User: The target is a bacterial RlpA-like protein with a double-psi beta-barrel domain: MTKSTLVLATAALFLGASATQSQAQSRSGRAAYNLPSRHMTTAARYEPIGSILKVTNPHTGKTITVRVDGRGPYNGNRILDLSTGSFKALYGSLGRGVGPVKYTVIKRGK

The starting nanobody is: EVQLVESGGGLVQAGGSLRLSCVASGITISSRDMAWYRQPPGNERDWVATISGGKTDYADSVKGRFTVSRDNAKNTLYLQMNSLEPEDTATYYCWDYSRRIWGQGTLVTVSS

In silico complex, binder last:
């Protein structure tokens, strides 16, 4: 009962206590790279600038933390465009070009 | 083959304006996800703006001053830069998300 009444606030996005839980987004798709940088960053399709993502290679379980510093791509099935440093950390090298990815949002940017 | 070639950079005084061009060959740009990035001297390359169809997004530092657009007939992406500041000094690069290619860059120097 309490759970149904409190969780009925799923439409309300947890006005007080529940808001933080419903904002944790998890997404799957593909990642490529563009920035020649050692910094742990990415362009993102869905997440605003300044977001912090916990990014996982679903085939190996390797996980990295990156900051969103750009937007795009918006077409196709790529959801992230990692820096070269991030891509190497996640997949071991740049050679594959594009890889499977999933992430959760640790902190939403503005 | 596929190339992006930026031009229009140069020396300009603070408060001035420049329009950068990125001419594409080997691809048609009309609906593609494309972006402008810039690399300040001695720094990493930073995102400036993205265009996808009619949608545009801008970095906070350039919002209201820079406008990205394209001319499909000329297969050219533009970056109109107004109210330039010394902090806008950088090499500006055109990026195509689909083909994953950069242009060679064009240098913009803003003097105070």
């Amino acid at each position: 009962m309490t759970k149904s009444t409190l969780v009925l606030a799923t439409a309300a996005l947890f006005l007080g206590a529940s808001a933080t839980q419903s904002q944790a987004q998890s997404r799957s798709g593909r990642a490529a790279y563009n920035l020649p940088s050692r910094h742990m960053t990415t362009a993102a399709r869905y997440e605003p600038i300044g977001s912090i993502l916990k990014v996982t290679n679903p085939h190996t379980g390797k996980t990295i933390t990156v900051r969103v510093d750009g937007r795009g791509p918006y077409n196709g099935n790529r959801i992230l465009d990692l820096s070269t440093g991030s891509f190497k950390a996640l997949y071991g090298s740049l050679g594959r070009g594009v890889g499977p990815v999933k992430y959760t949002v640790i902190k939403r940017g503005k | 083959e596929v190339q992006l070639v930026e031009s229009g950079g140069g020396l300009v005084q603070a408060g001035g304006s420049l329009r950068l061009s990125c001419v594409a060959s080997g691809i048609t740009i009309s609906s593609r996800d494309m972006a402008w990035y810039r690399q300040p001297p001695g720094n990493e390359r930073d995102w400036v703006a993205t265009i996808s169809g009619g949608k545009t997004d801008y970095a906070d530092s350039v919002k209201g001053r820079f406008t990205v657009s394209r001319d499909n007939a000329k297969n050219t992406l533009y970056l109109q830069m107004n109210s330039l500041e010394p902090e806008d000094t950088a090499t500006y690069y055109c990026w195509d998300y689909s083909r994953r290619i950069w242009g060679q860059g064009t240098l913009v120097t803003v003097s105070s």

How does it sit on the target?

Reply: It lies mostly against loops. With each chain numbered sequentially, not by an antibody scheme, the binder's Asp33, Thr50, Ser52, Asp57 and Tyr97 gather around the target loop from Arg71 to Asn75. Framework Trp47 rests on target Ile49, Gly70 and Arg71, while framework Tyr37, Glu44, Arg45 and Trp102 meet the target stretch from Asn34 to His39. All structures and outcomes here are computed, and none is confirmed by experiment.

User: True or false: relative to this starting reference, R100L is predicted to favor binding.

Reply: False; it is predicted to disfavor binding strongly. Arg100, in CDR3, lies against target Ala32, Arg78 and Gly97 and hydrogen-bonds to the Gly97 backbone. Leucine removes a positive charge near Arg78, but its greasy bulk may suit this polar spot poorly. The mutant has no reliable pose to inspect.

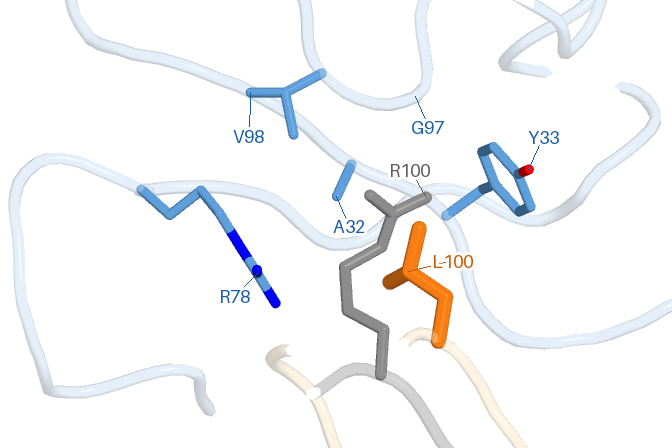
R100L is shown with the old side chain gray, the new one orange, and target Ala32, Tyr33, Arg78, Gly97 and Val98 blue. Only one of the repeated predictions is pictured each time, with dashes for its possible hydrogen bonds; the discussion ignores those that don't recur across predictions.

User: Compare R100Y with the reference: which is predicted to bind more tightly?

Reply: The reference, by far. This mutant cannot be placed confidently either. Tyrosine can hydrogen-bond, but its rigid ring may not fit where flexible arginine reaches target Gly97.

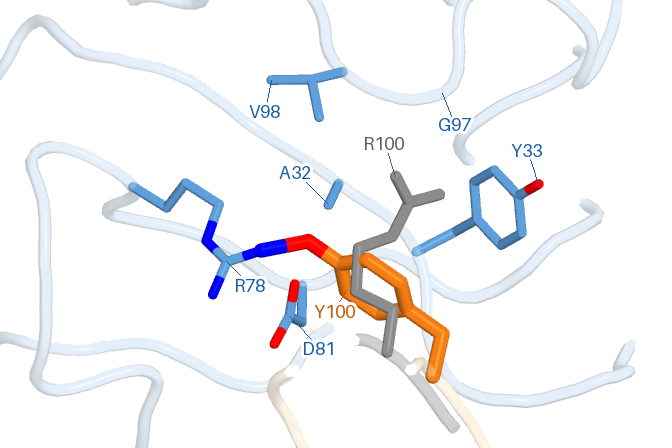
R100Y is shown near target Ala32, Tyr33, Arg78, Asp81 and Gly97.

User: Is K55I a tighter or a looser binder than the reference?

Reply: Looser, in the prediction. Lys55, in CDR2, sits near the like-charged target Arg71, whereas isoleucine makes no lasting contact. Binder Asp57 gains a salt bridge to Arg71, and binder Arg100 leaves target Arg78. The charge changes look helpful, so the contacts do not readily explain the decline.

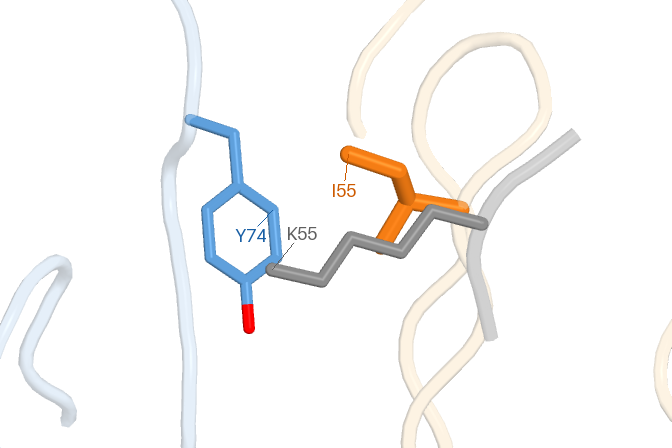
K55I is shown beside target Tyr74.

User: True or false: D33Y would favor binding.

Reply: False; predicted binding falls sharply. Asp33, in CDR1, hydrogen-bonds to the backbone of target Tyr74 and Asn75 and to the Asn75 side chain. A large ring probably cannot reproduce that compact network, and no dependable pose emerges.

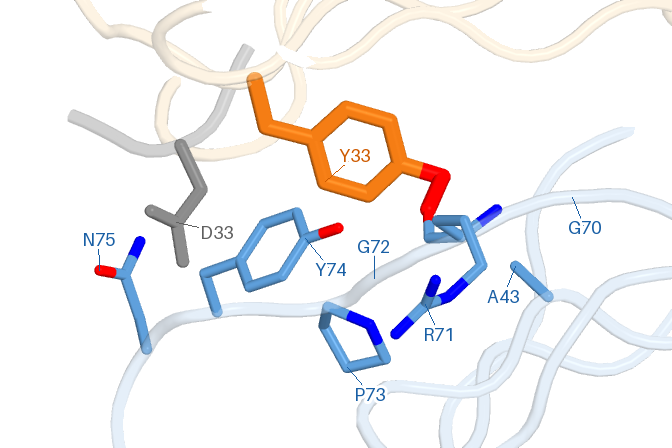
D33Y is shown against the target loop from Gly70 to Asn75.

User: Which binds more tightly, the smaller D33S or the reference?

Reply: The reference, by a wide predicted margin. The mutant's placement is uncertain, but serine, short and neutral, probably cannot replace aspartate's hydrogen bonds. Excess bulk is apparently not the only way to upset this position.

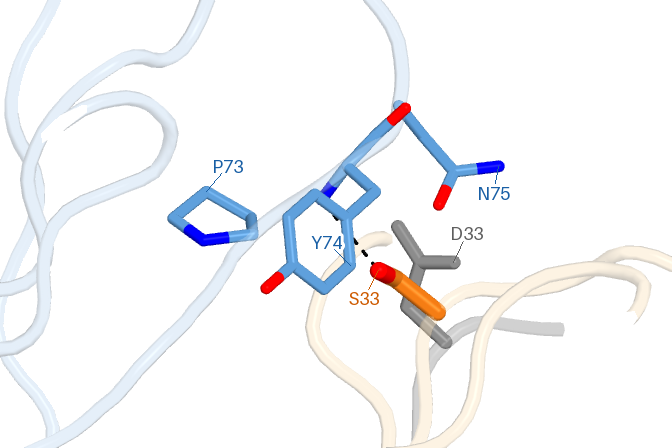
D33S is shown with target Pro73, Tyr74 and Asn75.

User: Is S98Q tighter or looser?

Reply: Tighter, as modelled, and it becomes the reference. Serine and glutamine at this CDR3 position both just graze target Arg78. Elsewhere, binder Ser52 gains a hydrogen bond to target Asn75, but nothing at the mutated site explains the improvement.

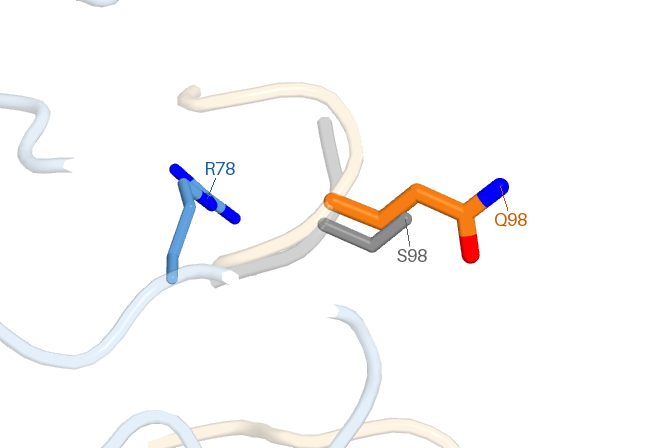
S98Q is shown beside target Arg78.

User: True or false: added to S98Q, D33Q would favor binding.

Reply: False; it is expected to weaken binding greatly. Binder Asp33 nestles against target Pro73, Tyr74 and Asn75, bonding to the latter two, while the mutant finds no convincing pose. Glutamine is polar, but its extra length and missing charge may both matter.

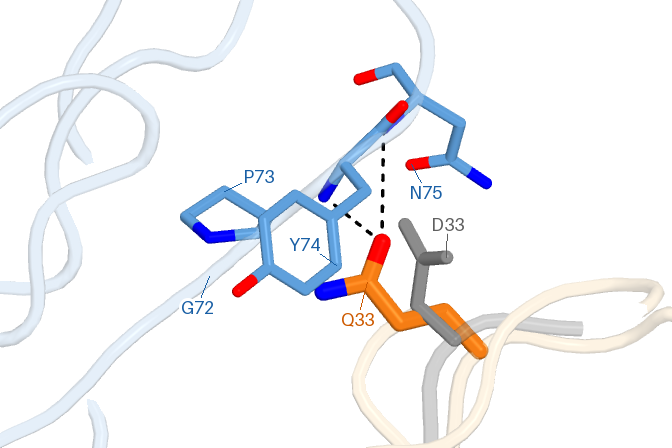
D33Q is shown with target Gly72, Pro73, Tyr74 and Asn75.

User: Compare S52G with the reference: which binds more tightly?

Reply: S52G, by a large predicted margin, so it joins S98Q in the reference. Ser52, in CDR2, presses on target Tyr74 and hydrogen-bonds to Asn75; glycine only brushes Tyr74. In exchange, the backbone of binder Ser31 bonds to Asn75, and binder Thr50 settles against target Arg71. Removing the side chain may let the surrounding residues seat better.

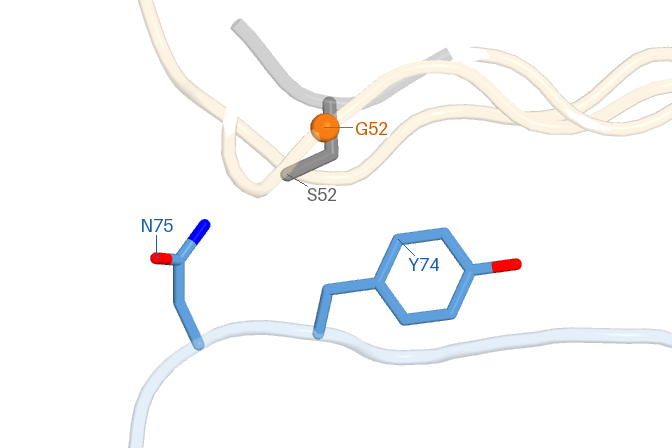
S52G is shown with target Tyr74 and Asn75.

User: Is G52K tighter or looser than this new reference?

Reply: Much looser, by prediction, with no trustworthy pose. Lysine probably needs more room than exists between binder Gly52 and target Tyr74.

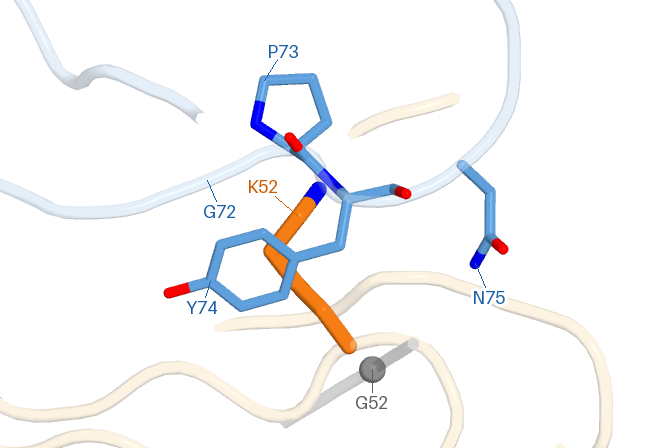
G52K is laid onto the earlier design's pose, near target Gly72, Pro73, Tyr74 and Asn75.

User: True or false: G52P would favor binding.

Reply: False; computed binding is far weaker. Proline touches target Tyr74 more than glycine does, but binder Ser31 loses its bond to target Asn75, and binder Lys55 withdraws from target Tyr74 and Arg71. The rigid ring may distort CDR2 or prop it away.

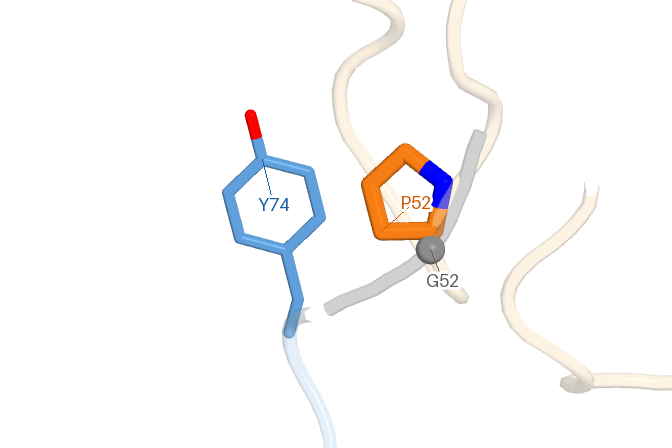
G52P is shown beside target Tyr74.

User: Which is expected to bind more tightly, G52D or the reference?

Reply: The reference, by a long way. The mutant has no reliable placement. Where glycine skims target Tyr74, aspartate adds both volume and a charge that could be costly to bury.

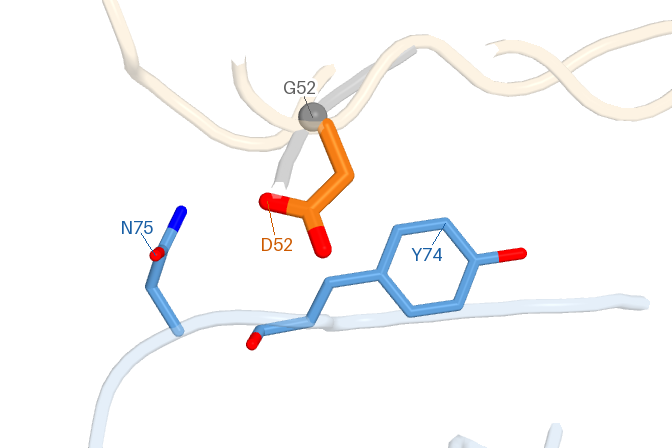
G52D is laid onto the earlier design's pose, near target Tyr74 and Asn75.

User: Is S31A tighter or looser?

Reply: Neither; predicted affinity roughly matches the reference, which keeps Ser31. This CDR1 residue bonds to target Asn75 through its backbone, and alanine does the same, so the serine hydroxyl seems dispensable.

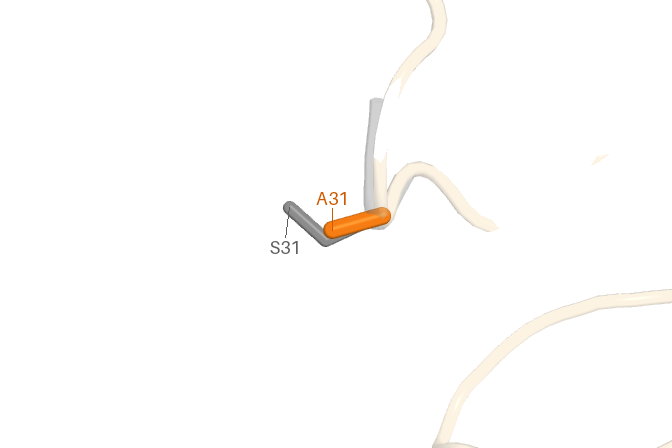
S31A is shown with no target residue close enough to be drawn.

User: True or false: G52F would favor binding.

Reply: False; it is predicted to disfavor binding heavily. Phenylalanine could in principle stack on target Tyr74, which glycine hardly reaches, but no credible pose results. Lack of space is again the likely cause.

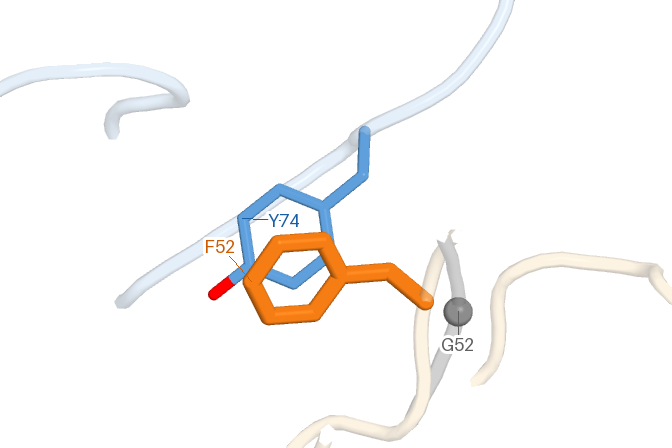
G52F is laid onto the earlier design's pose, beside target Tyr74.

User: Compare W95L with the reference: which binds more tightly?

Reply: W95L is predicted to, and the mutation is carried forward. Leucine at this CDR3 position rests on target Asn34, as tryptophan does. The backbone of binder Gln98 gains a hydrogen bond to target Arg78, and binder Arg100 trades contact with Arg78 for Asn34. Binder Tyr37 loses its bond to Asn34, and binder Glu44 its packing against target Ser37. The smaller side chain may let CDR3 settle more comfortably.

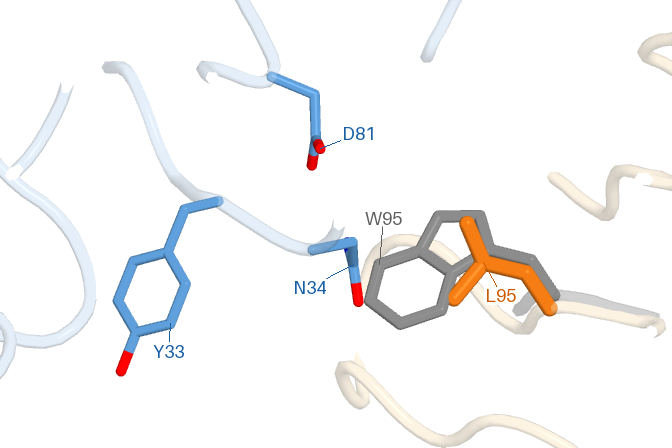
W95L is shown with target Tyr33, Asn34 and Asp81.

User: With Leu95 in place, is R100S tighter or looser?

Reply: Neither; modelled affinity is about the same, and Arg100 stays. Arginine now hydrogen-bonds to target Tyr33 and lies against Tyr33, Asn34 and Gly97, while serine bonds to Asn34. A small polar residue may suffice here, although the leucine and tyrosine mutants come from a different background, which limits the comparison.

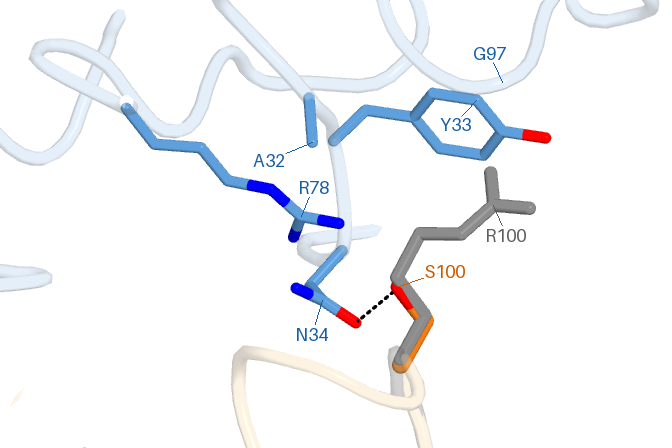
R100S is shown with target Ala32, Tyr33, Asn34, Arg78 and Gly97.

User: True or false: L95Y would favor binding.

Reply: False; predicted binding weakens. Tyrosine keeps the contact with target Asn34 and adds a hydrogen bond to target Asp81. Binder Tyr37 regains its bond to Asn34 and binder Glu44 meets target His39, but binder Arg100 slips off Asn34. Since tryptophan also trails leucine, aromatic bulk may cost more here than added bonds repay.

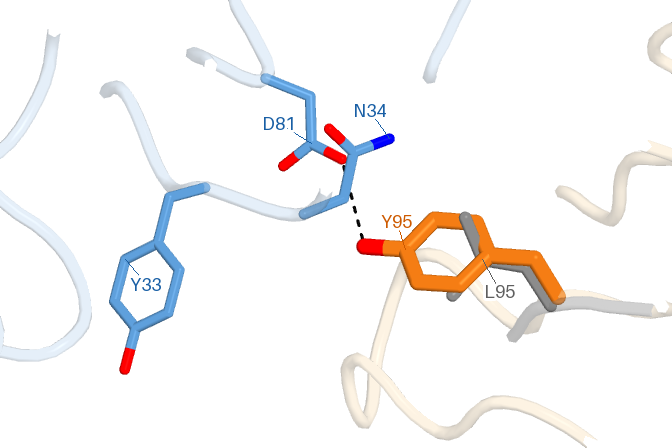
L95Y is shown with target Tyr33, Asn34 and Asp81.

User: Which binds more tightly, D33N or the reference?

Reply: The reference is predicted to be far tighter. Asparagine still bonds to the target's Tyr74 backbone and Asn75 side chain, but loses the packing and backbone bond at Asn75. Binder Arg45 also leaves target Leu35, and binder Gln98 loses its bond to target Arg78. Asparagine nearly matches aspartate in shape, which suggests that the loop needs the charged carboxylate, with both oxygens able to accept hydrogen bonds.

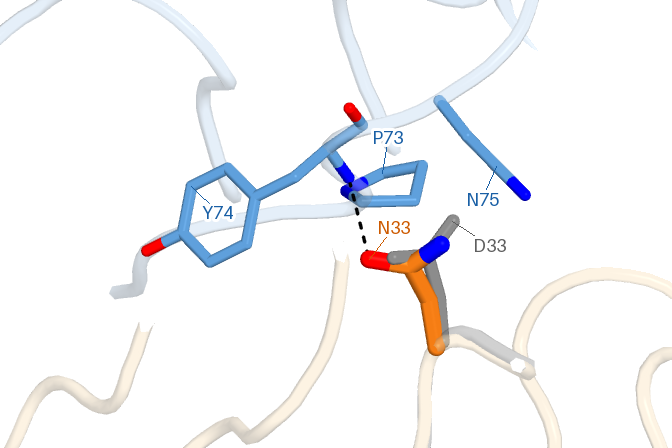
D33N is shown with target Pro73, Tyr74 and Asn75.

User: Is G52N tighter or looser?

Reply: Far looser, as computed. Asparagine leans on target Tyr74 and bonds to Asn75, both of which glycine merely grazes. However, binder Asp33 loses its bond to the Asn75 side chain, and binder Thr50 and Lys55 draw back from target Arg71. The new contacts seem to displace more valuable ones.

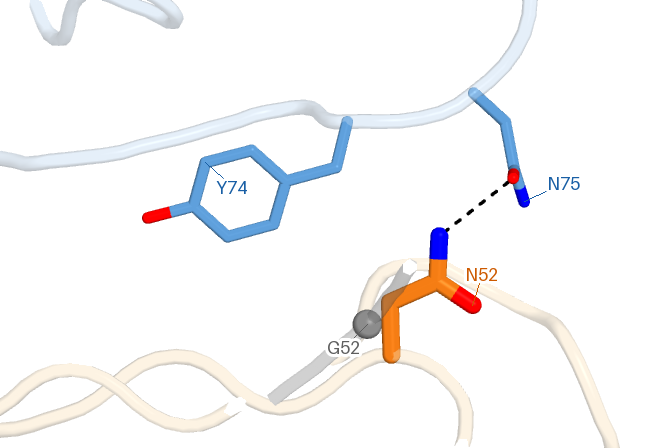
G52N is shown with target Tyr74 and Asn75.

User: True or false: T50I would favor binding.

Reply: False; predicted binding is essentially unaffected, so Thr50 remains in CDR2. Isoleucine keeps the packing against target Arg71 and Tyr74 but gives up the hydrogen bond to the Arg71 backbone. Binder Gln98 gains contact with target Arg78, and binder Arg100 bonds to the target Tyr33 backbone, while binder Arg45, Tyr97 and Arg100 lose touch with target Leu35, Asp81 and Gly97, respectively. These shifts may cancel out.

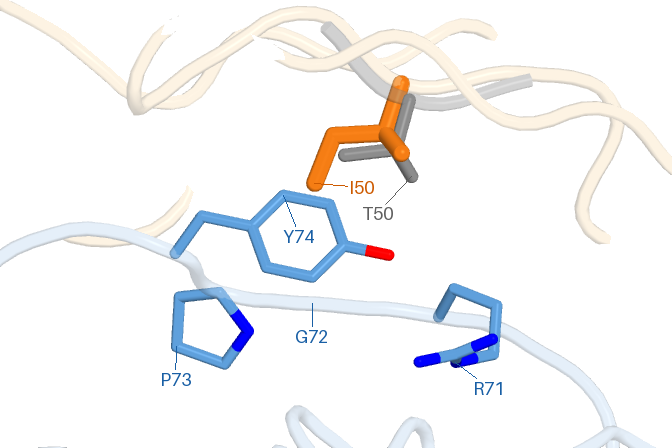
T50I is shown with target Arg71, Gly72, Pro73 and Tyr74.

User: Which design is best overall?

Reply: The S52G/W95L/S98Q mutant, which has a confidently modelled interface and is predicted to bind far better than the start. Its sequence is: EVQLVESGGGLVQAGGSLRLSCVASGITISSRDMAWYRQPPGNERDWVATIGGGKTDYADSVKGRFTVSRDNAKNTLYLQMNSLEPEDTATYYCLDYQRRIWGQGTLVTVSS

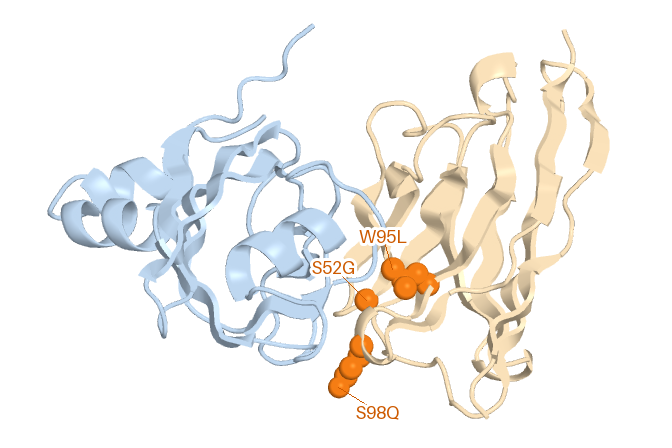
The whole complex is shown with the target pale blue, the binder pale orange and the S52G/W95L/S98Q sites as orange spheres.

User: What does this target want from a binder?

Reply: The predictions favor a close fit around the target loop from Arg71 to Asn75. That means aspartate at binder position 33, bonding to target Tyr74 and Asn75, and glycine at 52, apparently to leave room. Every alternative tried at either position fares much worse, even those that add contacts.

Near target Asn34, they favor leucine over an aromatic ring at binder position 95. Glutamine is preferred to serine at 98, and lysine to isoleucine at 55, for unclear reasons. Position 100 accepts arginine or, in the improved background, serine, while leucine and tyrosine look best avoided. Position 31 tolerates alanine, and 50 tolerates isoleucine. Binder Trp47, Tyr97 and Trp102 supply aromatic packing in both the starting and final designs, though no mutation tests them. Above all, the predictions favor keeping the carboxylate at 33 and avoiding bulk where the two surfaces already meet.